# Substitutions in a nanobody against Acholeplasma protoporphyrinogen oxidase

The target was protoporphyrinogen oxidase from Acholeplasma.

Target sequence: MSHYFINDPNLKSQERVYHINFANQPFEFTTDKGVFSQDGLDFGSELLLKEVQIKPETKTLLDVGCGVGVLGIILKKLNPGLEVTMSDVNLRALSLAKKNAQKNQIDAKIIESNLYEHIDDKFDLIISNPPIRAGKKIIYTLYSDAIKHLNAGGELWIVVRKQQGAKSTIEFLKTRYDQVDVVARDKGFYIIKSKKN

Starting nanobody, numbered sequentially along the chain: QVQLQESGGGSVQAGGSLRLSCVASGSISNIFFMDWYRQAPGKQRELVAGINSNGSTEYGDFVKGRFTISRDNAKNTVYLQMDSLKPEDTAVYYCAAEGDSPSGRFKEYWGHGTQVTVSS

Co-folded model of the target and the binder:
């Protein structure tokens, strides 16, 4: 589960370590029980990782709302030539994302940004699994403003639950992007690819 | 419009087998998924099996292992092979599809259903 979180300075830190096996490789992540969900690799994020296509011409990726870095770190480790940027508004999450990048021996650019406020670059690929608690307005802004940060032919890849408005999300994306494809569905999770020409 | 036509339903003794077919026809822009659902009297409609255009499949927990979904993309046809049938499998089986209409809207399409009856 990607975590989009406003840090609460009154919460006590309770760091926890968990392990993920993905694509026959082990990964180790530190998270904070007092700030983030206790789930490891949630089903939606796992499905997104399985389905996202890193083409030979794909050079740059943004993981927006990266949380402790699970998506961006795994994709960088599996694709060493990819230039990965991870962003979040939550400073505690970014501190953990930096630690986790070092633990998993990957190099990534890590930026504090509320959505795209401090993102100046464009990317071939943007991925996100924002938490539903961020709210529909913020989540739809994340989807629509991504287009300003996509290179020509670039793609936004997201995961959405059917019961959390996947159909309305698909129709919204079709009003903003030139192509919208539903790439996969499993256990009520939809993987949706949106492309800028 | 996309039209879904089921066939292959009927009555069978417990332990028997049936093969359901569903043909999608009409103005089809892009079908992402084809599925089988079932509904027994007094129960909610539930997913039996689904298959995407790439062949990846999904099954309901209680039918896993006994049923197999397959797809012929050239014919826009989905099949459900049902083996080791139990009286609890008695239901109306519906074909469903998710995809784009010719106007580009994401839509769900439903067949009229076919009865499967499994006697003790």
């Amino acid at each position: 589960m990607s975590h989009y979180f406003i840090n609460d300075p009154n919460l006590k830190s309770q760091e926890r370590v968990y392990h993920i096996n993905f694509a026959n490789q082990p990964f180790e992540f530190t998270t904070d029980k007092g700030v983030f969900s206790q789930d490891g690799l949630d089903f939606g994020s796992e499905l997104l990782l399985k389905e996202v296509q890193i083409k030979p011409e794909t050079k740059t990726l943004l993981d927006v709302g990266c949380g402790v870095g699970v998506l961006g770190i795994i994709l960088k480790k599996l694709n060493p030539g990819l230039e990965v940027t991870m962003s979040d508004v939550n400073l505690r999450a970014l501190s953990l994302a930096k630690k986790n990048a070092q633990k998993n021996q990957i190099d990534a650019k890590i930026i504090e940004s509320n959505l795209y406020e401090h993102i100046d670059d464009k990317f071939d690929l943007i991925i996100s699994n924002p938490p539903i608690r961020a709210g529909k307005k913020i989540i739809y802004t994340l989807y629509s403003d991504a287009i300003k940060h996509l290179n020509a032919g670039g793609e936004l890849w997201i995961v959405v639950r059917k019961q959390q408005g996947a159909k309305s999300t698909i129709e919204f994306l079709k009003t903003r992007y030139d192509q919208v494809d539903v790439v996969a569905r499993d256990k009520g999770f939809y993987i949706i690819k949106s492309k800028k020409n | 419009q996309v039209q879904l036509q089921e066939s292959g339903g009927g009555s069978v003794q417990a332990g028997g087998s049936l093969r359901l077919s569903c043909v999608a026809s009409g103005s089809i822009s892009n079908i992402f998924f084809m599925d089988w659902y079932r509904q027994a009297p007094g129960k909610q409609r539930e997913l039996v099996a689904g298959i995407n255009s790439n062949g990846s499949t999904e099954y309901g927990d209680f039918v896993k292992g006994r049923f197999t979904i397959s797809r012929d993309n050239a014919k826009n046809t989905v099949y459900l092979q049902m083996d080791s049938l139990k009286p609890e499998d008695t239901a109306v089986y519906y074909c469903a599809a998710e995809g784009d209409s010719p106007s580009g809207r994401f839509k769900e399409y439903w067949g009229h259903g076919t009865q499967v009856t499994v006697s003790s």

All structures and binding effects described here were predicted by computation, and none was measured.

1. The nanobody substitutions F33L/F106A had a negative predicted effect relative to the starting design, which served as the reference. They replaced an aromatic ring in CDR1 with a smaller aliphatic side chain and cut another in CDR3 back to a methyl group. Neither the reference nor the mutant could be placed reliably on the target, so the result could not be traced to contacts.

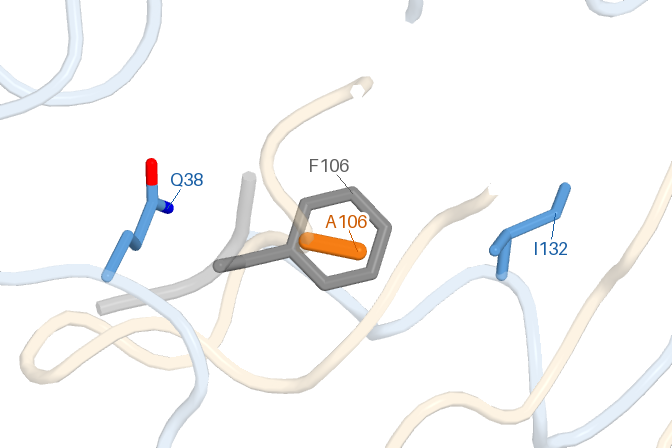
The F106A site near target Q38 and I132, with the reference laid onto the mutant's pose, the old side chain in gray, the new one in orange and target residues in blue. Here and below, any dashes link polar atoms that lie close in one sampled model; the text counts only contacts that most of the models share.

2. For G50W, in CDR2, the predicted effect was negative. The largest side chain took the place of a residue that had none, a change that demands room and restricts the backbone. The binding mode remained uncertain, leaving no contacts to explain the outcome.

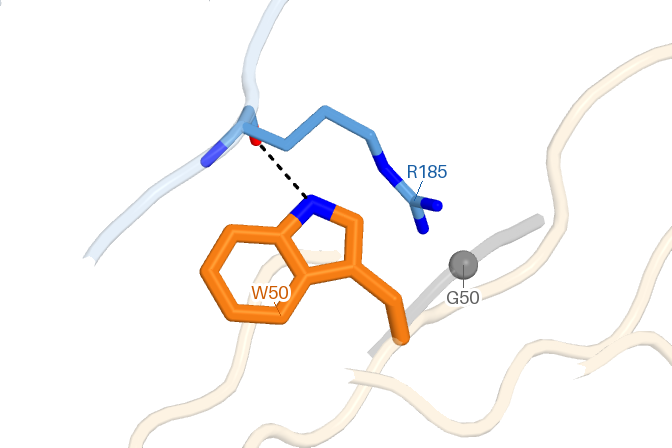
The G50W substitution near target R185.

3. E58Y, also in CDR2, gave a negative predicted effect. Trading a carboxylate for tyrosine removed a charge and offered a ring able to both pack and hydrogen-bond, but no dependable pose emerged. The starting design remained the reference.

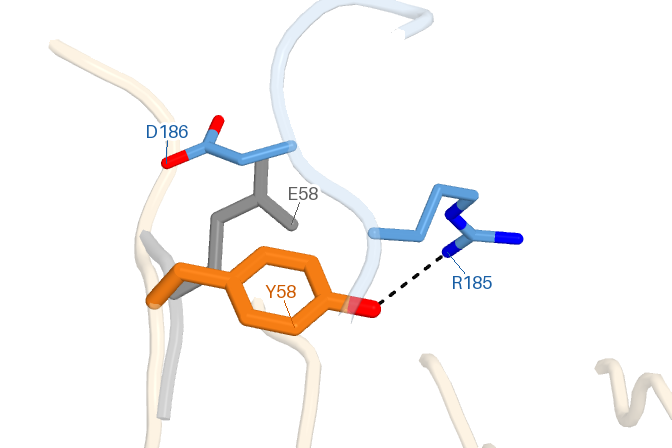
The E58Y site near target R185 and D186, with the reference laid onto the mutant's pose.

4. The predicted effect of D35K/E98Q/D100Q/R105T was negative. This mutant reversed a charge in CDR1 and neutralized two acids and a base in CDR3, making the nanobody more positively charged overall. That shift did not settle it on the target, and the substitutions could not be judged separately.

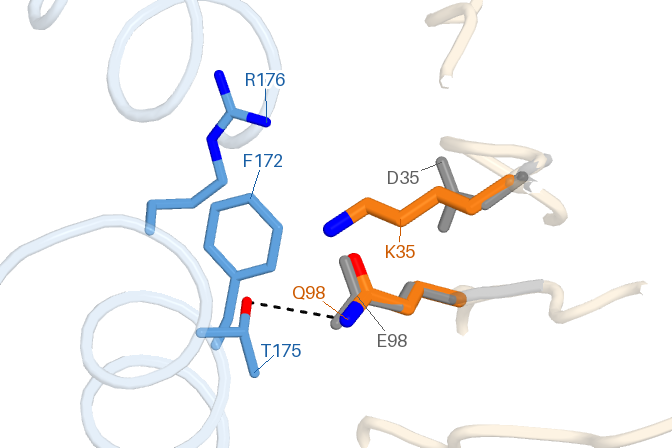
The E98Q and D35K sites near target F172, T175 and R176, with the reference laid onto the mutant's pose.

5. Combining N30T/F32R/F33T in CDR1 with R105Y in CDR3 produced a negative predicted effect. Two neighboring phenylalanines gave way to a charged and a polar residue, while CDR3 gained a ring. With the placement still unresolved, there was no structural account of the decline.

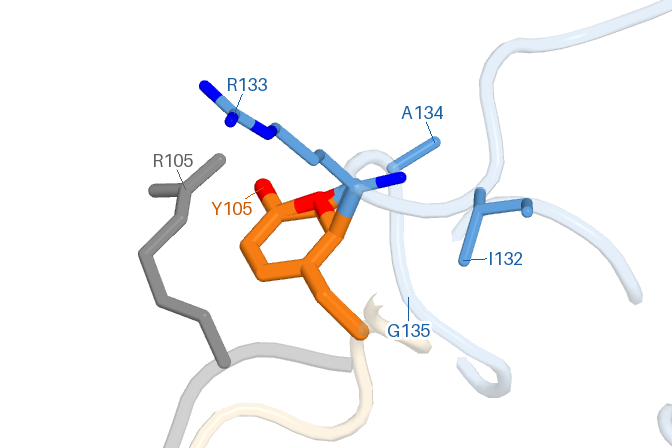
The R105Y site near target I132, R133, A134 and G135, with the reference laid onto the mutant's pose.

6. F32L/F33W/E58R/E98F was predicted to have a negative effect. It kept the CDR1 pair hydrophobic but changed their sizes, reversed a charge in CDR2 and replaced a CDR3 acid with a ring. Again, no trustworthy interface was available to interpret.

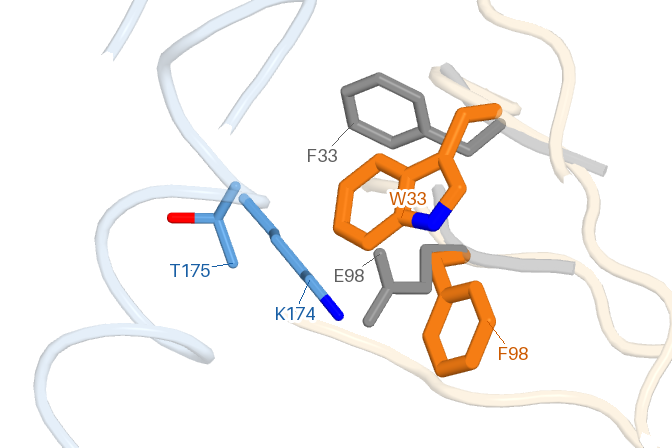
The F33W and E98F sites near target K174 and T175, with the reference laid onto the mutant's pose.

7. With D35A/N52Y, the predicted effect was negative. CDR1 lost a carboxylate, and a small amide in CDR2 became a bulky aromatic group. The mutant had no well-defined position on the target, and neither substitution was kept.

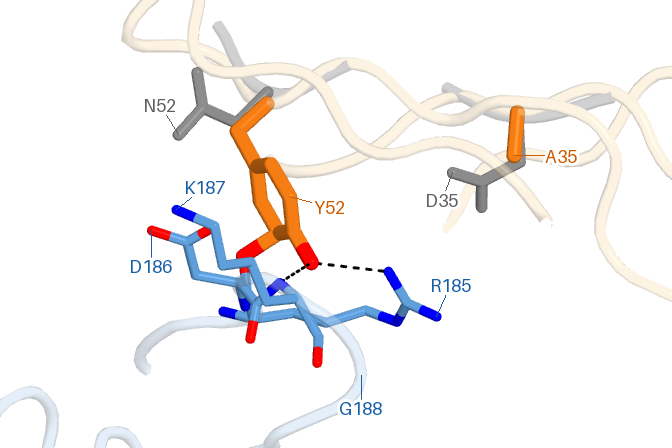
The N52Y and D35A sites near target R185, D186, K187 and G188, with the reference laid onto the mutant's pose.

8. E98Q/G104F/R105E/F106R, all in CDR3, had a negative predicted effect. The substitutions rearranged the loop's charges, put a ring in place of a flexible glycine and removed the ring at position 106. As the pose was unreliable both before and after, the cause stayed unknown.

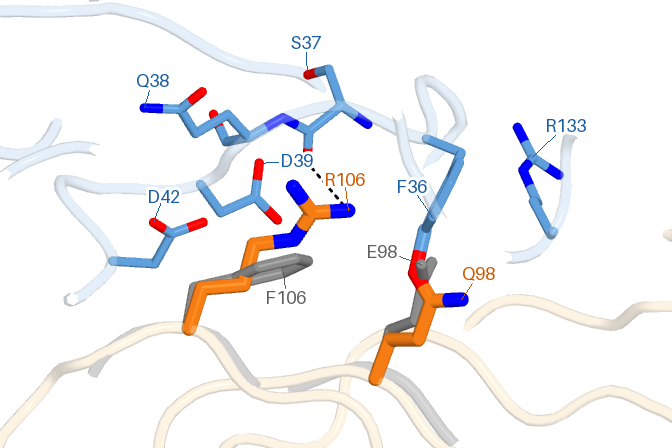
The F106R and E98Q sites near target F36, S37, Q38, D39, D42 and R133, with the reference laid onto the mutant's pose.

9. N30K, in CDR1, had a positive predicted effect. With asparagine there had been no reliable pose, whereas with lysine the nanobody took up a defined one, in which K30 formed a salt bridge with D181 on a target strand. Lysine is longer than asparagine and carries a charge complementary to aspartate, so the pairing plausibly helped fix the nanobody in place. In this pose, nanobody F32 lay against target D181 and V182, while CDR3 met the helix running from K167 to K174. This mutant became the reference.

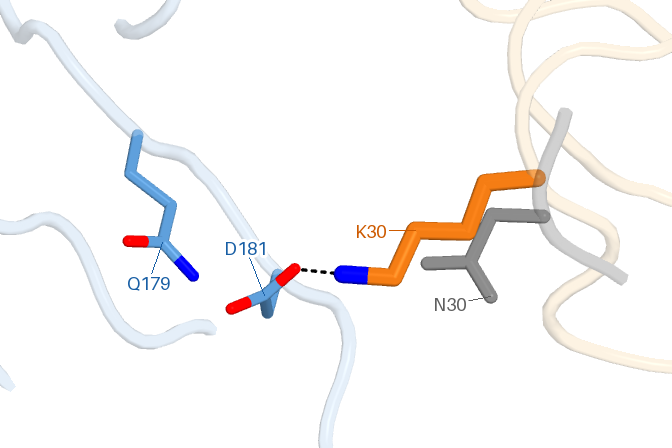
The N30K substitution near target Q179 and D181.

10. For F106A alone, in CDR3, the predicted effect was strongly negative. In the reference, F106 had rested against K167 and I170 of the target helix, and its backbone had hydrogen-bonded to target E171. With alanine, the nanobody could no longer be placed reliably. Alanine retains the backbone groups but cannot cover an isoleucine and the hydrocarbon stem of a lysine, which suggested that the ring's packing held this part of the interface together. F106 was retained.

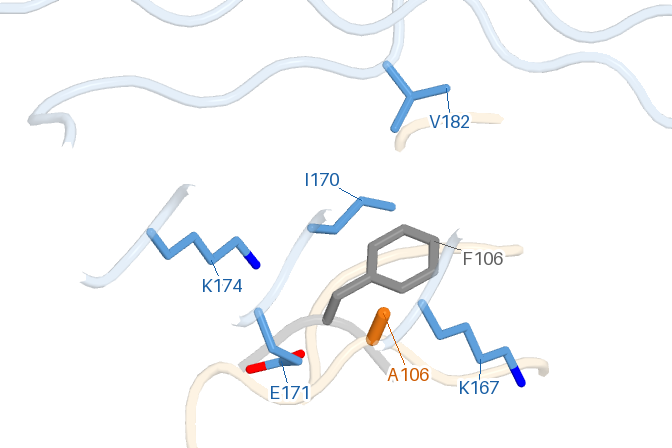
The F106A substitution near target K167, I170, E171, K174 and V182.

11. Substituting K30Y gave a negative predicted effect. The salt bridge from nanobody K30 to target D181 disappeared, and the tyrosine found no lasting contact in its place. Tyrosine is large and can donate a hydrogen bond, but it is uncharged. Together with the result for N30K, this pointed to positive charge as the useful property at this position.

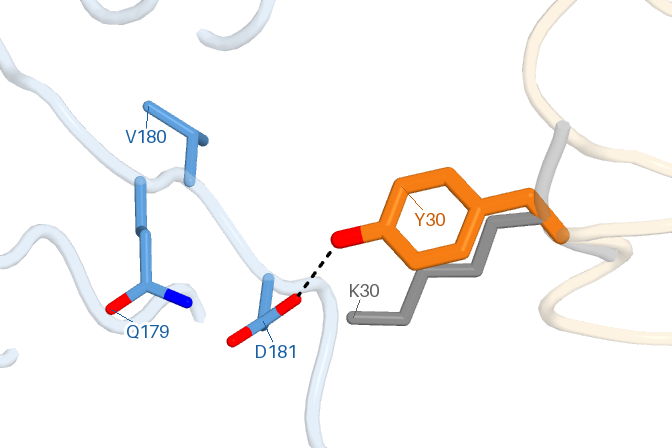
The K30Y substitution near target Q179, V180 and D181.

12. A strongly negative predicted effect followed from K30Q/F32I/M34L/D100L. In the reference, nanobody K30 had paired with target D181, F32 had packed against D181 and V182, and D100 had formed a salt bridge with target K174, while M34 had made no persistent contact. The mutant lost the defined pose altogether. Glutamine lacks lysine's charge and isoleucine lacks phenylalanine's flat face, so a weaker hold on the strand was a possible cause, but no single substitution could be blamed. None was carried forward.

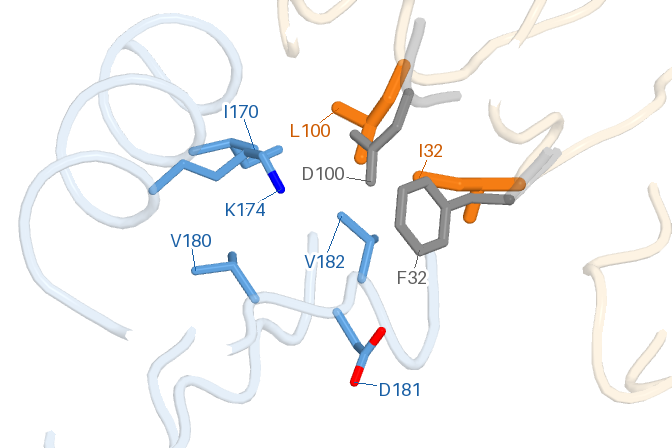
The F32I and D100L substitutions near target I170, K174, V180, D181 and V182.

13. The predicted effect of K30N/M34F, both in CDR1, was strongly negative. Restoring the original asparagine removed the lysine that had paired with target D181, and the placement became uncertain again, as it had been in the starting design. M34 had not been in steady contact with the target. The lost charge was therefore the likelier explanation, although M34F was not tested alone. The N30K mutant remained the reference.

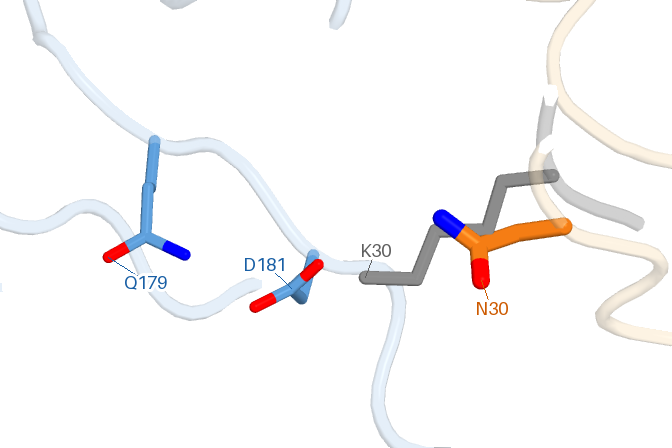
The K30N substitution near target Q179 and D181.

14. S53R/D100L yielded a positive predicted effect. In CDR3, D100 had formed a salt bridge with target K174, and L100 instead packed against I170 and K174. A lysine has a long nonpolar stem, so beside an isoleucine it can offer a surface suited to leucine, and burying that surface may have outweighed the lost ion pair. In CDR2, neither S53 nor R53 held a steady contact. Elsewhere, nanobody F32 gained packing against target I170, S56 hydrogen-bonded to the backbone of target V183, and E58 settled against target R185. The gain could not be assigned to one substitution, but it showed that L100, also present in mutant 12, was compatible with a defined pose. Both substitutions entered the reference.

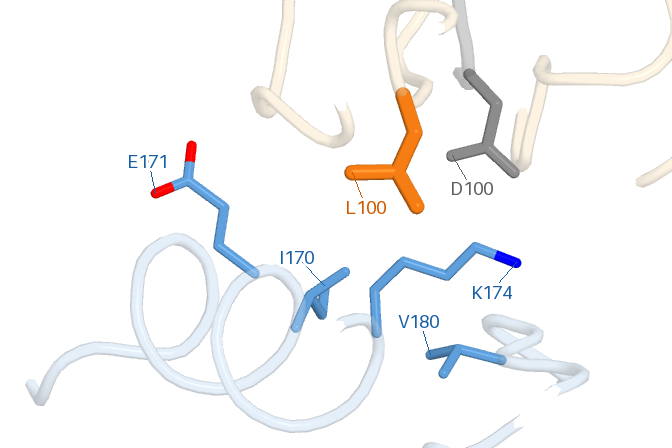
The D100L substitution near target I170, E171, K174 and V180.

15. For S29L/M34F/N54R/S101T, the predicted effect was positive. None of the replaced residues had made a steady target contact. The new R54, in CDR2, formed a salt bridge with target E51 and a hydrogen bond with target Q53, as suits a long side chain ending in a charged hydrogen-bond donor. L29 only grazed target K174, and F34 and T101 had no lasting partners. Nanobody F106 gained a backbone hydrogen bond to target K167 and packing against Y190, while nanobody R105 came close to the like charge of K167. The F32, S56 and E58 contacts gained in mutant 14 were lost. R54 was the most evident contributor, though it was not isolated. The tolerance of F34 here also supported the view that mutant 13 had suffered mainly from losing K30. All four substitutions were kept.

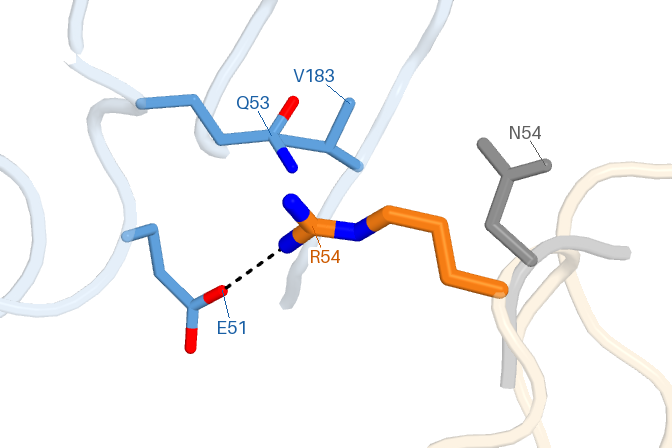
The N54R substitution near target E51, Q53 and V183.

Mutant 15 was the best design overall, carrying S29L/N30K/M34F/S53R/N54R/D100L/S101T. Its predicted effect relative to the starting nanobody was strongly positive, and its interface was modelled with moderate confidence.

Final sequence: QVQLQESGGGSVQAGGSLRLSCVASGSILKIFFFDWYRQAPGKQRELVAGINRRGSTEYGDFVKGRFTISRDNAKNTVYLQMDSLKPEDTAVYYCAAEGLTPSGRFKEYWGHGTQVTVSS

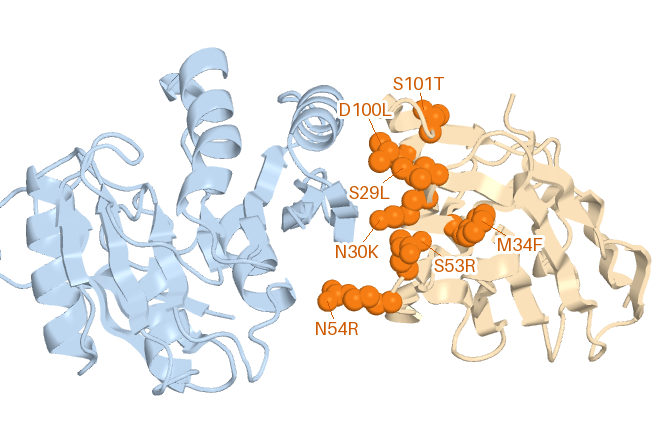
The whole final complex, with the target in pale blue, the nanobody in pale orange and side chains that differ from the start as orange spheres.

Along the target strand from V180 to R185, the predictions favored positive charge facing D181, with aromatic packing beside it. Nanobody K30 was the best-supported source of that charge, and R53 also paired with D181 in the final model. Nanobody F32 covered target V180 to V182, F33 covered V182 to R185, and N52 hydrogen-bonded to the V183 backbone. The acidic nanobody residues D35 and E98 paired with target R185, and E98 also contacted Y190. The roles of F32, F33, D35, N52 and E98 rested on modelled contacts, since none was changed alone.

On the target helix, the predictions favored hydrophobic side chains: an aromatic ring at nanobody position 106 against K167, I170 and nearby Y190, and, less certainly, leucine at position 100 against K174. Nanobody R105 paired with target E171, though its closeness to K167 was a possible cost. At target E51 and Q53, a long basic residue such as nanobody R54 appeared suitable. The changes the predictions most clearly disfavored were removing the positive charge at position 30 and cutting away the ring at position 106.